# Design review: a nanobody against galectin-3-binding protein

The starting design was a 122-residue nanobody set against a loop-rich face of the SRCR domain of bovine galectin-3-binding protein.

Target: MRLADGGSANQGRVEIYYNGQWGTVCENMWDLTDASVVCRALGFQNATEALGGAAFGPGYGPIMLDEVRCTGTEPSLANCSSLGWMRSNCRHDKDASVICT

Starting nanobody: QVQLQESGGGLVQAGGSLRLSCAASGNIYRIYTMGWYRQAPGKERELVAGIISGGKPLYADSVKGRFTISRDNAKNTVYLQMNSLKPEDTAVYYCAVIAETDYDYYPAYFYWGQGTQVTVSS

In silico complex, binder last:
């Protein structure tokens, strides 16, 4: 899991690695709880923003996760409830992003 | 194709102010981000300030409180108001946008201006 196109290490589009390739996360149900799981998994203390609409620009590859519903204690996004891997009908103009602190 | 035209750079004494502007033109379908990067001699290009999709401004720690970014969406123009300038702010300043150029294209690309020199003398 990594942050892309943010201009600094603490922010950007969320990209996740699955089945040999990098992909993105769709904005549906994307909230601050989900963003906090991402930020902590990357070594930050917390998230300050959960952003959709490709706030840092659209990515490439598959939409890996959609309707992510973390409880906040998961070690990574992969452990959160979702529609399952590569089951999104979103386009990349709905890619999810975070700002970490 | 997207073209970026920067203006407003120049020579200024420490403590002074400059306002940079950058107009984006060409075959633009959608702009996601607009912002400013800078590169001092011997250093890597760094983000100074940006406006992400939805309008939120972001700043590098070194310029917070001194620089203000804004944009005019009707003109596809981004501005950087630089106050309380220091010699350490001396660099070439580059306008950057992430934009789509065709209606159905998904990959947006970074587009860069040619740069404008800002020199802050002590």
């Amino acid at each position: 899991m990594r942050l892309a196109d943010g201009g600094s290490a603490n922010q950007g589009r969320v990209e996740i690695y699955y089945n040999g390739q990098w992909g993105t996360v769709c904005e549906n149900m994307w909230d601050l709880t989900d963003a906090s799981v991402v930020c902590r998994a990357l070594g930050f203390q917390n998230a300050t923003e959960a952003l959709g609409g490709a706030a840092f620009g659209p990515g490439y590859g598959p939409i890996m996760l959609d309707e992510v519903r973390c409880t906040g204690t998961e070690p990574s996004l992969a452990n959160c409830s979702s529609l399952g891997w590569m089951r999104s009908n979103c386009r990349h103009d709905k890619d999810a992003s975070v700002i970490c602190t | 194709q997207v073209q970026l035209q920067e203006s407003g750079g120049g020579l200024v004494q420490a403590g002074g102010s400059l306002r940079l502007s950058c107009a984006a033109s060409g075959n633009i379908y959608r702009i996601y981000t607009m912002g400013w990067y800078r590169q001092a001699p011997g250093k890597e290009r760094e983000l100074v300030a940006g406006i992400i999709s939805g309008g939120k401004p972001l700043y590098a720690d070194s310029v917070k409180g001194r620089f203000t970014i804004s944009r005019d969406n009707a003109k596809n123009t981004v501005y950087l108001q630089m106050n309380s300038l220091k010699p350490e702010d001396t660099a070439v300043y580059y306008c950057a946008v992430i934009a789509e150029t065709d209606y159905d294209y998904y990959p947006a690309y970074f587009y860069w201006g040619q740069g404008t020199q800002v020199t802050v003398s002590s």

Every structure and binding effect described here was computed, not measured. Numbering is sequential along each chain rather than by an antibody scheme.

The nanobody gathered around the target loop from Ala54 to Pro58. Binder Thr33, Ile52 and Leu58 surrounded target Phe56, while binder Tyr32 lay across the loop and binder Ser53 made a backbone-to-backbone hydrogen bond with target Ala55. Binder Lys56 formed a salt bridge with target Glu49.

## 1. I98T and Y109R

In CDR3, Ile98 grazed target Phe56 and Gly57, and Tyr109 brushed target Tyr60. Predicted affinity after these replacements was reduced. No reliable pose emerged, and those faint contacts did not explain the loss.

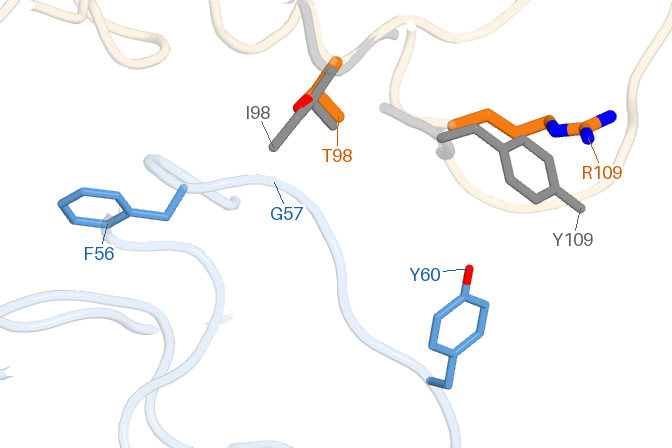
I98T and Y109R near target Phe56, Gly57 and Tyr60, with old side chains gray, new ones orange and target residues blue. These views use one predicted model apiece and draw its polar contacts as dashes; the text follows the consensus of the predictions, so the two can differ.

## 2. R30Y and S53T

Arg30 in CDR1 skimmed target Gly53 and Asp93; Ser53 in CDR2 hydrogen-bonded to target Ala55. Judged against the working design, still the starting sequence, this candidate's modelled hold was far looser. Its placement was uncertain. Threonine's extra methyl may have crowded the backbone pairing, though either replacement could have been responsible.

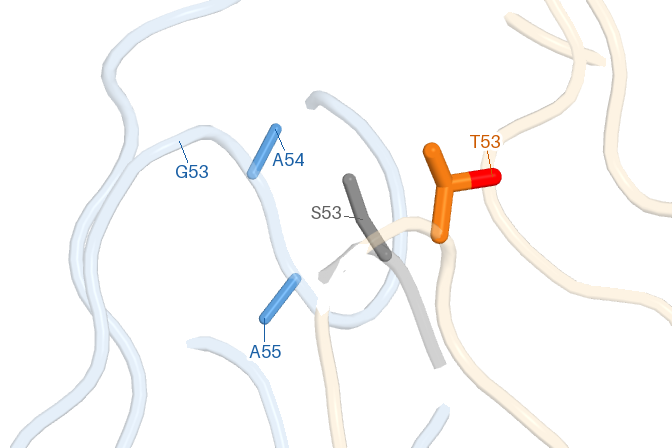
S53T beside target Gly53, Ala54 and Ala55.

## 3. L58V

Leu58 in CDR2 rested against target Phe56. Applied to the working design, L58V was predicted to disfavor binding strongly. The complex had no dependable geometry. Valine is also hydrophobic, so the loss probably reflected its shorter reach or different branching.

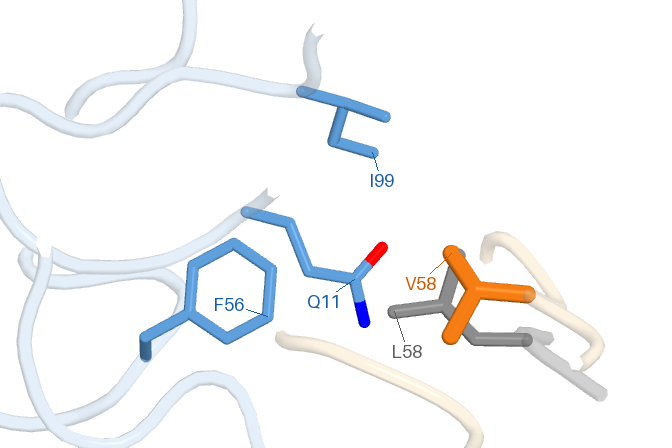
L58V with target Gln11, Phe56 and Ile99.

## 4. S53V and L58V

These CDR2 residues met target Ala55 and Phe56, respectively. Computed affinity fell sharply after the double replacement. No convincing pose was found. Since L58V had been damaging alone, the effect of S53V remained unknown.

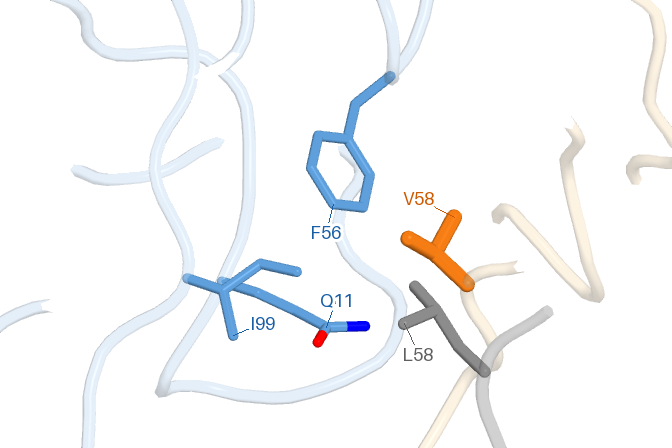
L58V, one of the paired replacements, near target Gln11, Phe56 and Ile99.

## 5. R30A and D104A

Binder Arg30 lightly touched target Gly53 and Asp93, while Asp104 in CDR3 had no consistent target partner. The candidate's predicted hold was much looser than the working design's. It could not be placed reliably, and the sparse original contacts left so large a loss unexplained.

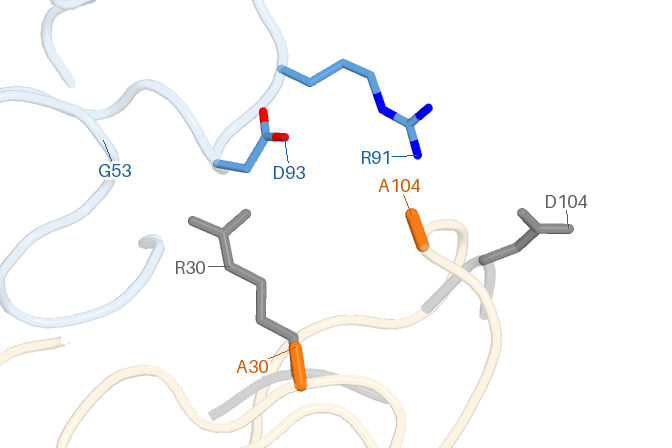
R30A and D104A with target Gly53, Arg91 and Asp93.

## 6. E100Q

Glu100 in CDR3 only just reached target Pro58. Applied to the working design, E100Q favored predicted binding and was carried forward. Gln100 touched that proline just as lightly, but binder Tyr106 now packed against it. Removing a negative charge may have let CDR3 settle differently, an indirect benefit.

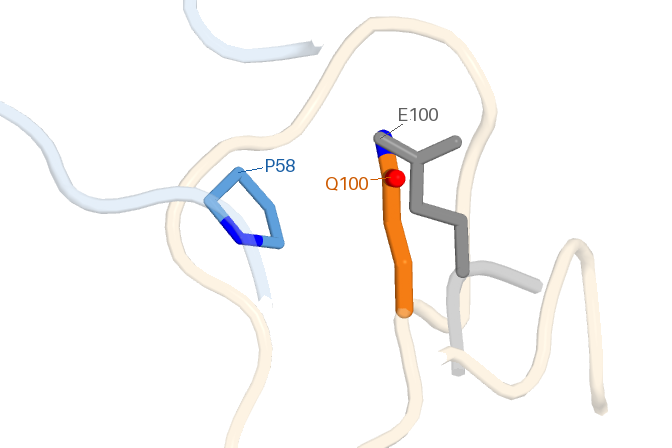
E100Q beside target Pro58.

## 7. L58T and Y106W

Binder Leu58 now contacted target Phe56 and Ile99. Tyr106 in CDR3 lay against target Pro58, Arg91 and His92, hydrogen-bonding to the arginine. Expected affinity after both replacements was greatly reduced. No clear pose remained. Threonine resembles valine in shape and is more polar, so L58T could plausibly account for the loss, although Y106W also removed a hydroxyl.

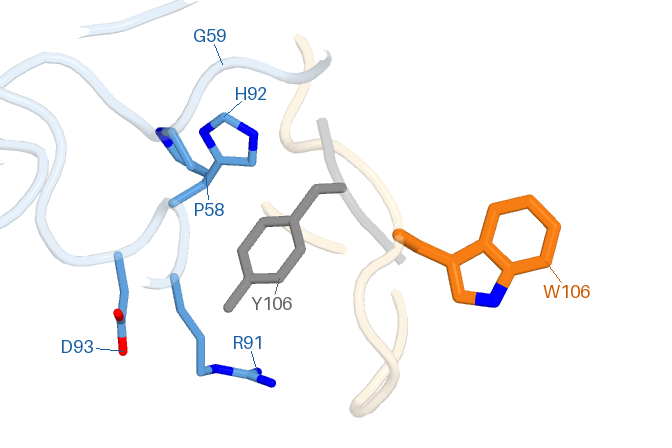
Y106W near target Pro58, Arg91 and His92.

## 8. Y32R and F110R

Tyr32 in CDR1 covered target Ala54, Gly57 and Pro58; Phe110 in CDR3 met target Asp5. Against the working design, the modelled grip was far looser. The binding arrangement became uncertain. Flexible, charged arginine may have been a poor substitute for a ring over the target loop, but neither replacement was isolated.

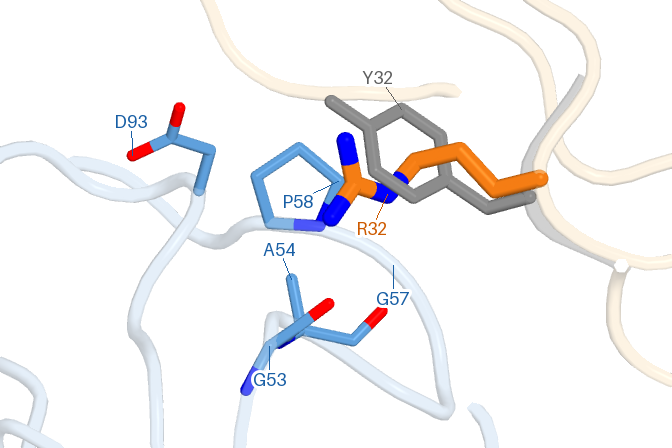
Y32R over target Ala54, Gly57 and Pro58.

## 9. I98D

In the working design, binder Ile98 leaned on target Asp5. Introducing I98D was computed to disfavor binding heavily. No trustworthy pose resulted. Aspartate probably sacrificed packing while bringing two negative charges together.

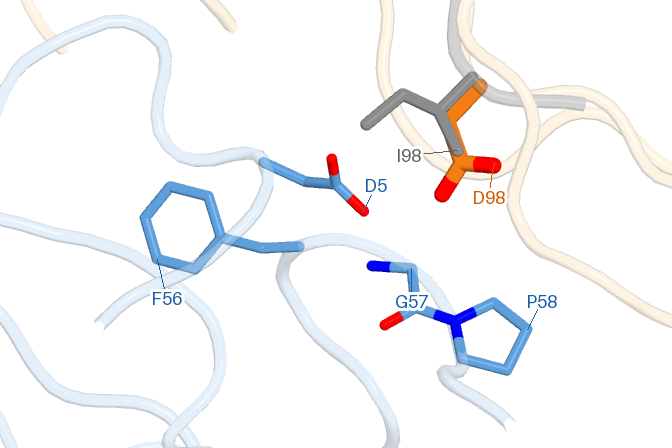
I98D with target Asp5, Phe56, Gly57 and Pro58.

## 10. S53F and Y106I

Binder Ser53 paired with target Ala55, and binder Tyr106 spanned target Pro58, Arg91 and His92. Predicted affinity dropped steeply with these replacements. The nanobody's position was unresolved. Bulky phenylalanine may have obstructed the backbone pairing, and isoleucine's side chain cannot hydrogen-bond; either could have mattered.

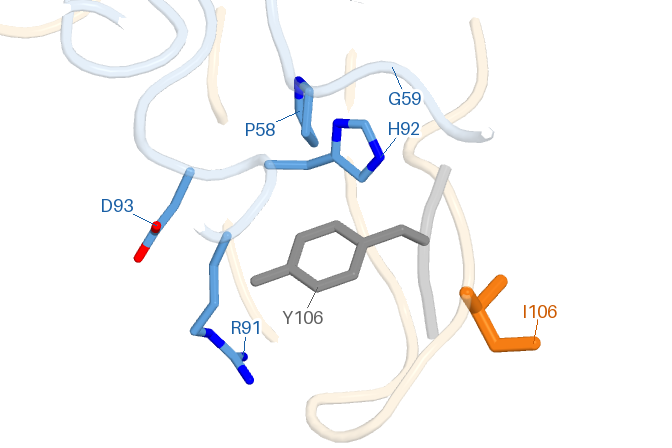
Y106I near target Pro58, Arg91 and His92.

## 11. Y32L

Binder Tyr32 lay across target Ala54, Gly57 and Pro58. Compared with the working design, this candidate was expected to hold far more loosely. It lacked a credible pose. The result suggested that hydrophobicity alone was insufficient: a flat ring can cover glycine backbone and proline more broadly than branched leucine.

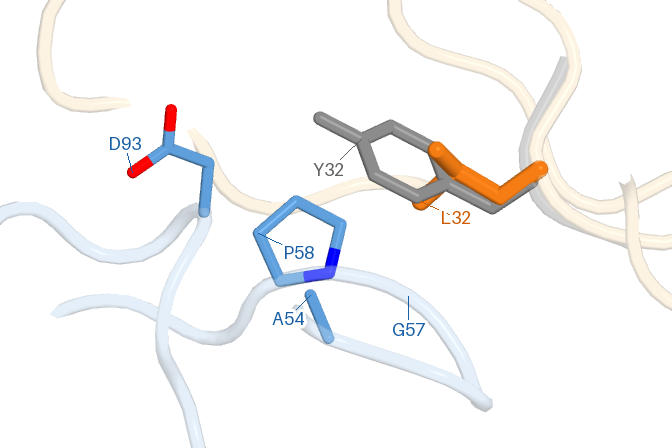
Y32L with target Ala54, Gly57, Pro58 and Asp93.

## 12. I52M

Ile52 in CDR2 nestled against target Ala55 and Phe56. Placed in the working design, I52M strongly disfavored modelled binding. New contacts could not be assigned with confidence. Longer, more flexible methionine presumably failed to reproduce isoleucine's compact fit.

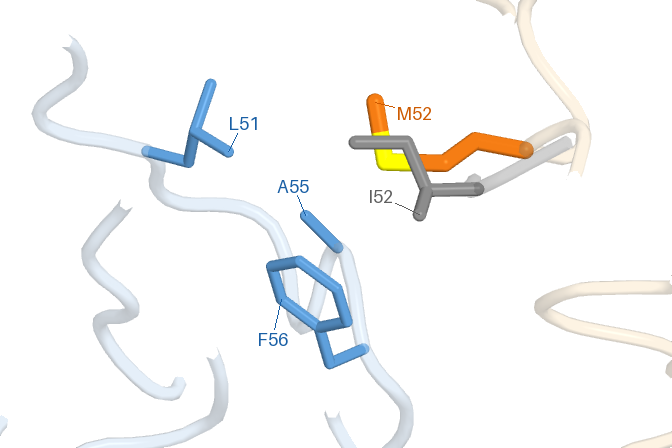
I52M beside target Leu51, Ala55 and Phe56.

## 13. L58R and I98W

Binder Leu58 touched target Phe56 and Ile99, and binder Ile98 touched target Asp5. Computed affinity after this pair was much lower. No reliable complex was obtained. A charge against the hydrophobic patch was a likely cause, though tryptophan's bulk may have contributed.

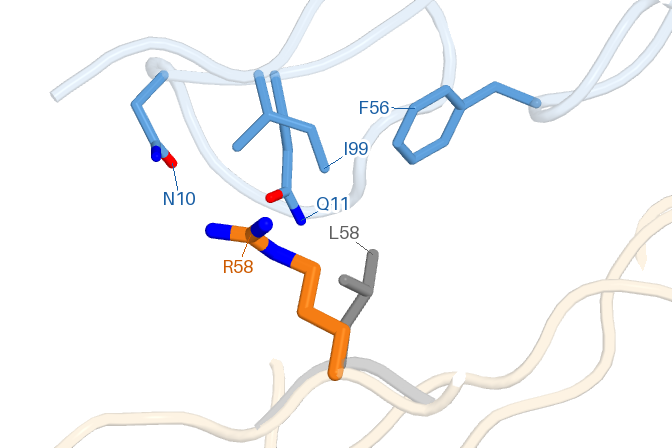
L58R near target Gln11, Phe56 and Ile99.

## 14. Y32W and I98K

Binder Tyr32 covered target Ala54, Gly57 and Pro58, while binder Ile98 adjoined target Asp5. Judged against the working design, the predicted hold was firmer, and both replacements were kept.

Trp32 retained the loop contacts and added target Asp93. Lys98 met target Gly57 and formed a salt bridge with target Asp5, despite lying near the target's like-charged Arg13. Binder Tyr106 left target Pro58. The broader ring and complementary charge both plausibly helped, but their contributions could not be separated.

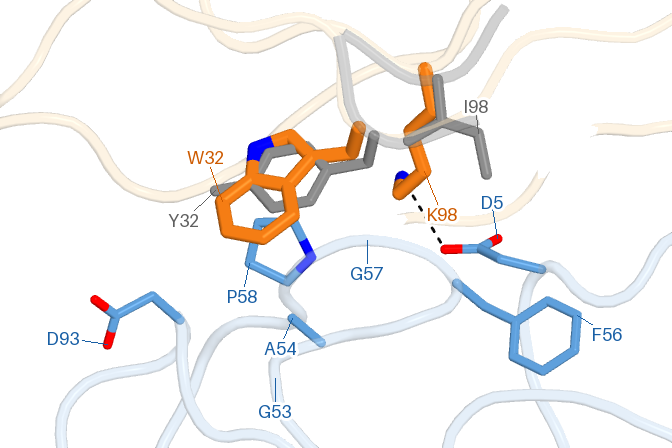
Y32W and I98K with target Asp5, Ala54, Gly57, Pro58 and Asp93.

## 15. Y106S

Binder Tyr106 no longer had a persistent target contact. Applied to the working design, Y106S was predicted to be roughly binding-neutral and was not kept. Serine also found no steady partner, suggesting that the ring was dispensable in this arrangement.

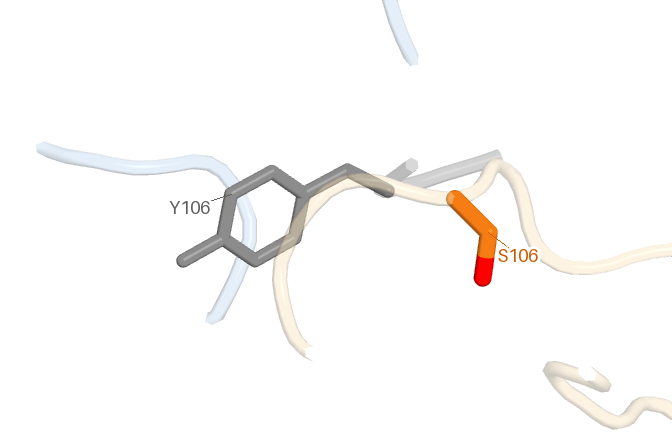
Y106S, with no target residue near enough to draw.

## 16. P107Y and F110K

In CDR3, Pro107 rested on target Tyr60 and Phe110 on target Asp5. Predicted affinity after these replacements improved, and both were adopted. Neither new side chain engaged the target steadily, but binder Tyr105 gained packing against target Pro58, His92 and Asp93. The pair probably acted by rearranging CDR3, with neither creditable alone.

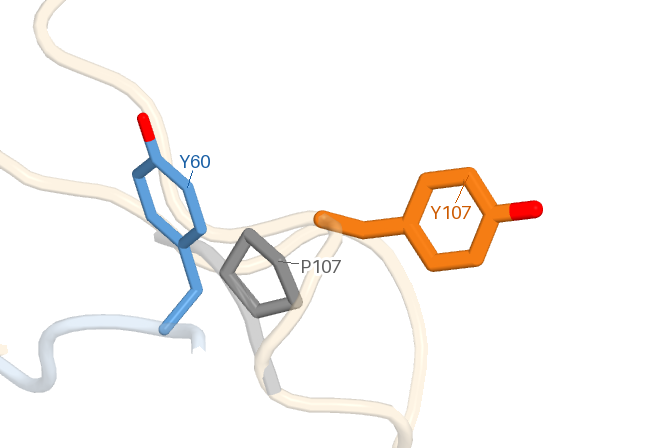
P107Y with target Tyr60.

## The final design and what the target wants

The best design carried Y32W, I98K, E100Q, P107Y and F110K. It had a confidently modelled interface and far better predicted binding than the start.

Final nanobody: QVQLQESGGGLVQAGGSLRLSCAASGNIYRIWTMGWYRQAPGKERELVAGIISGGKPLYADSVKGRFTISRDNAKNTVYLQMNSLKPEDTAVYYCAVKAQTDYDYYYAYKYWGQGTQVTVSS

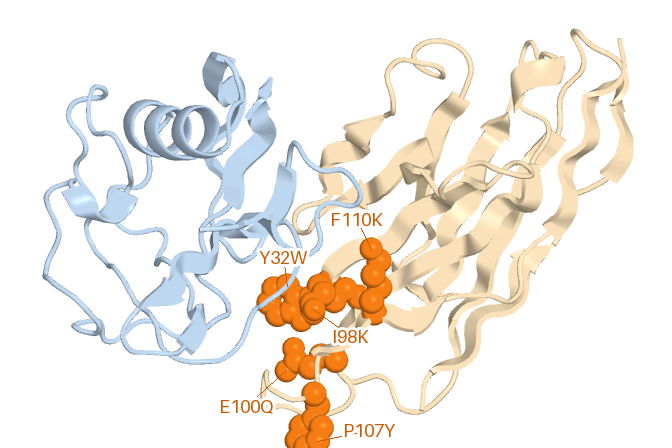
The final complex, with the target pale blue, the binder pale orange and side chains changed from the start as orange spheres.

The predictions favored closely fitted, branched hydrophobic side chains around target Phe56, specifically binder Ile52 and Leu58. Even conservative replacements there were costly. They also favored an aromatic ring at binder position 32 over target Ala54, Gly57 and Pro58, with tryptophan doing best alongside binder Lys98 facing target Asp5. A CDR3 tyrosine against target Pro58 and His92, first Tyr106 and later Tyr105, accompanied predicted gains.

Binder Ser53 kept its backbone bond to target Ala55, and a small side chain there looked safest, although larger ones were never tried alone. Binder Thr33 on target Phe56, binder Lys56 on target Glu49, binder Ala108 on target Pro58, and framework Tyr37 and Leu47 on target Gly7 completed the interface but were never varied.

The predictions argued against shortening binder position 58, putting methionine at 52, removing the ring at 32, or placing a negative charge opposite target Asp5.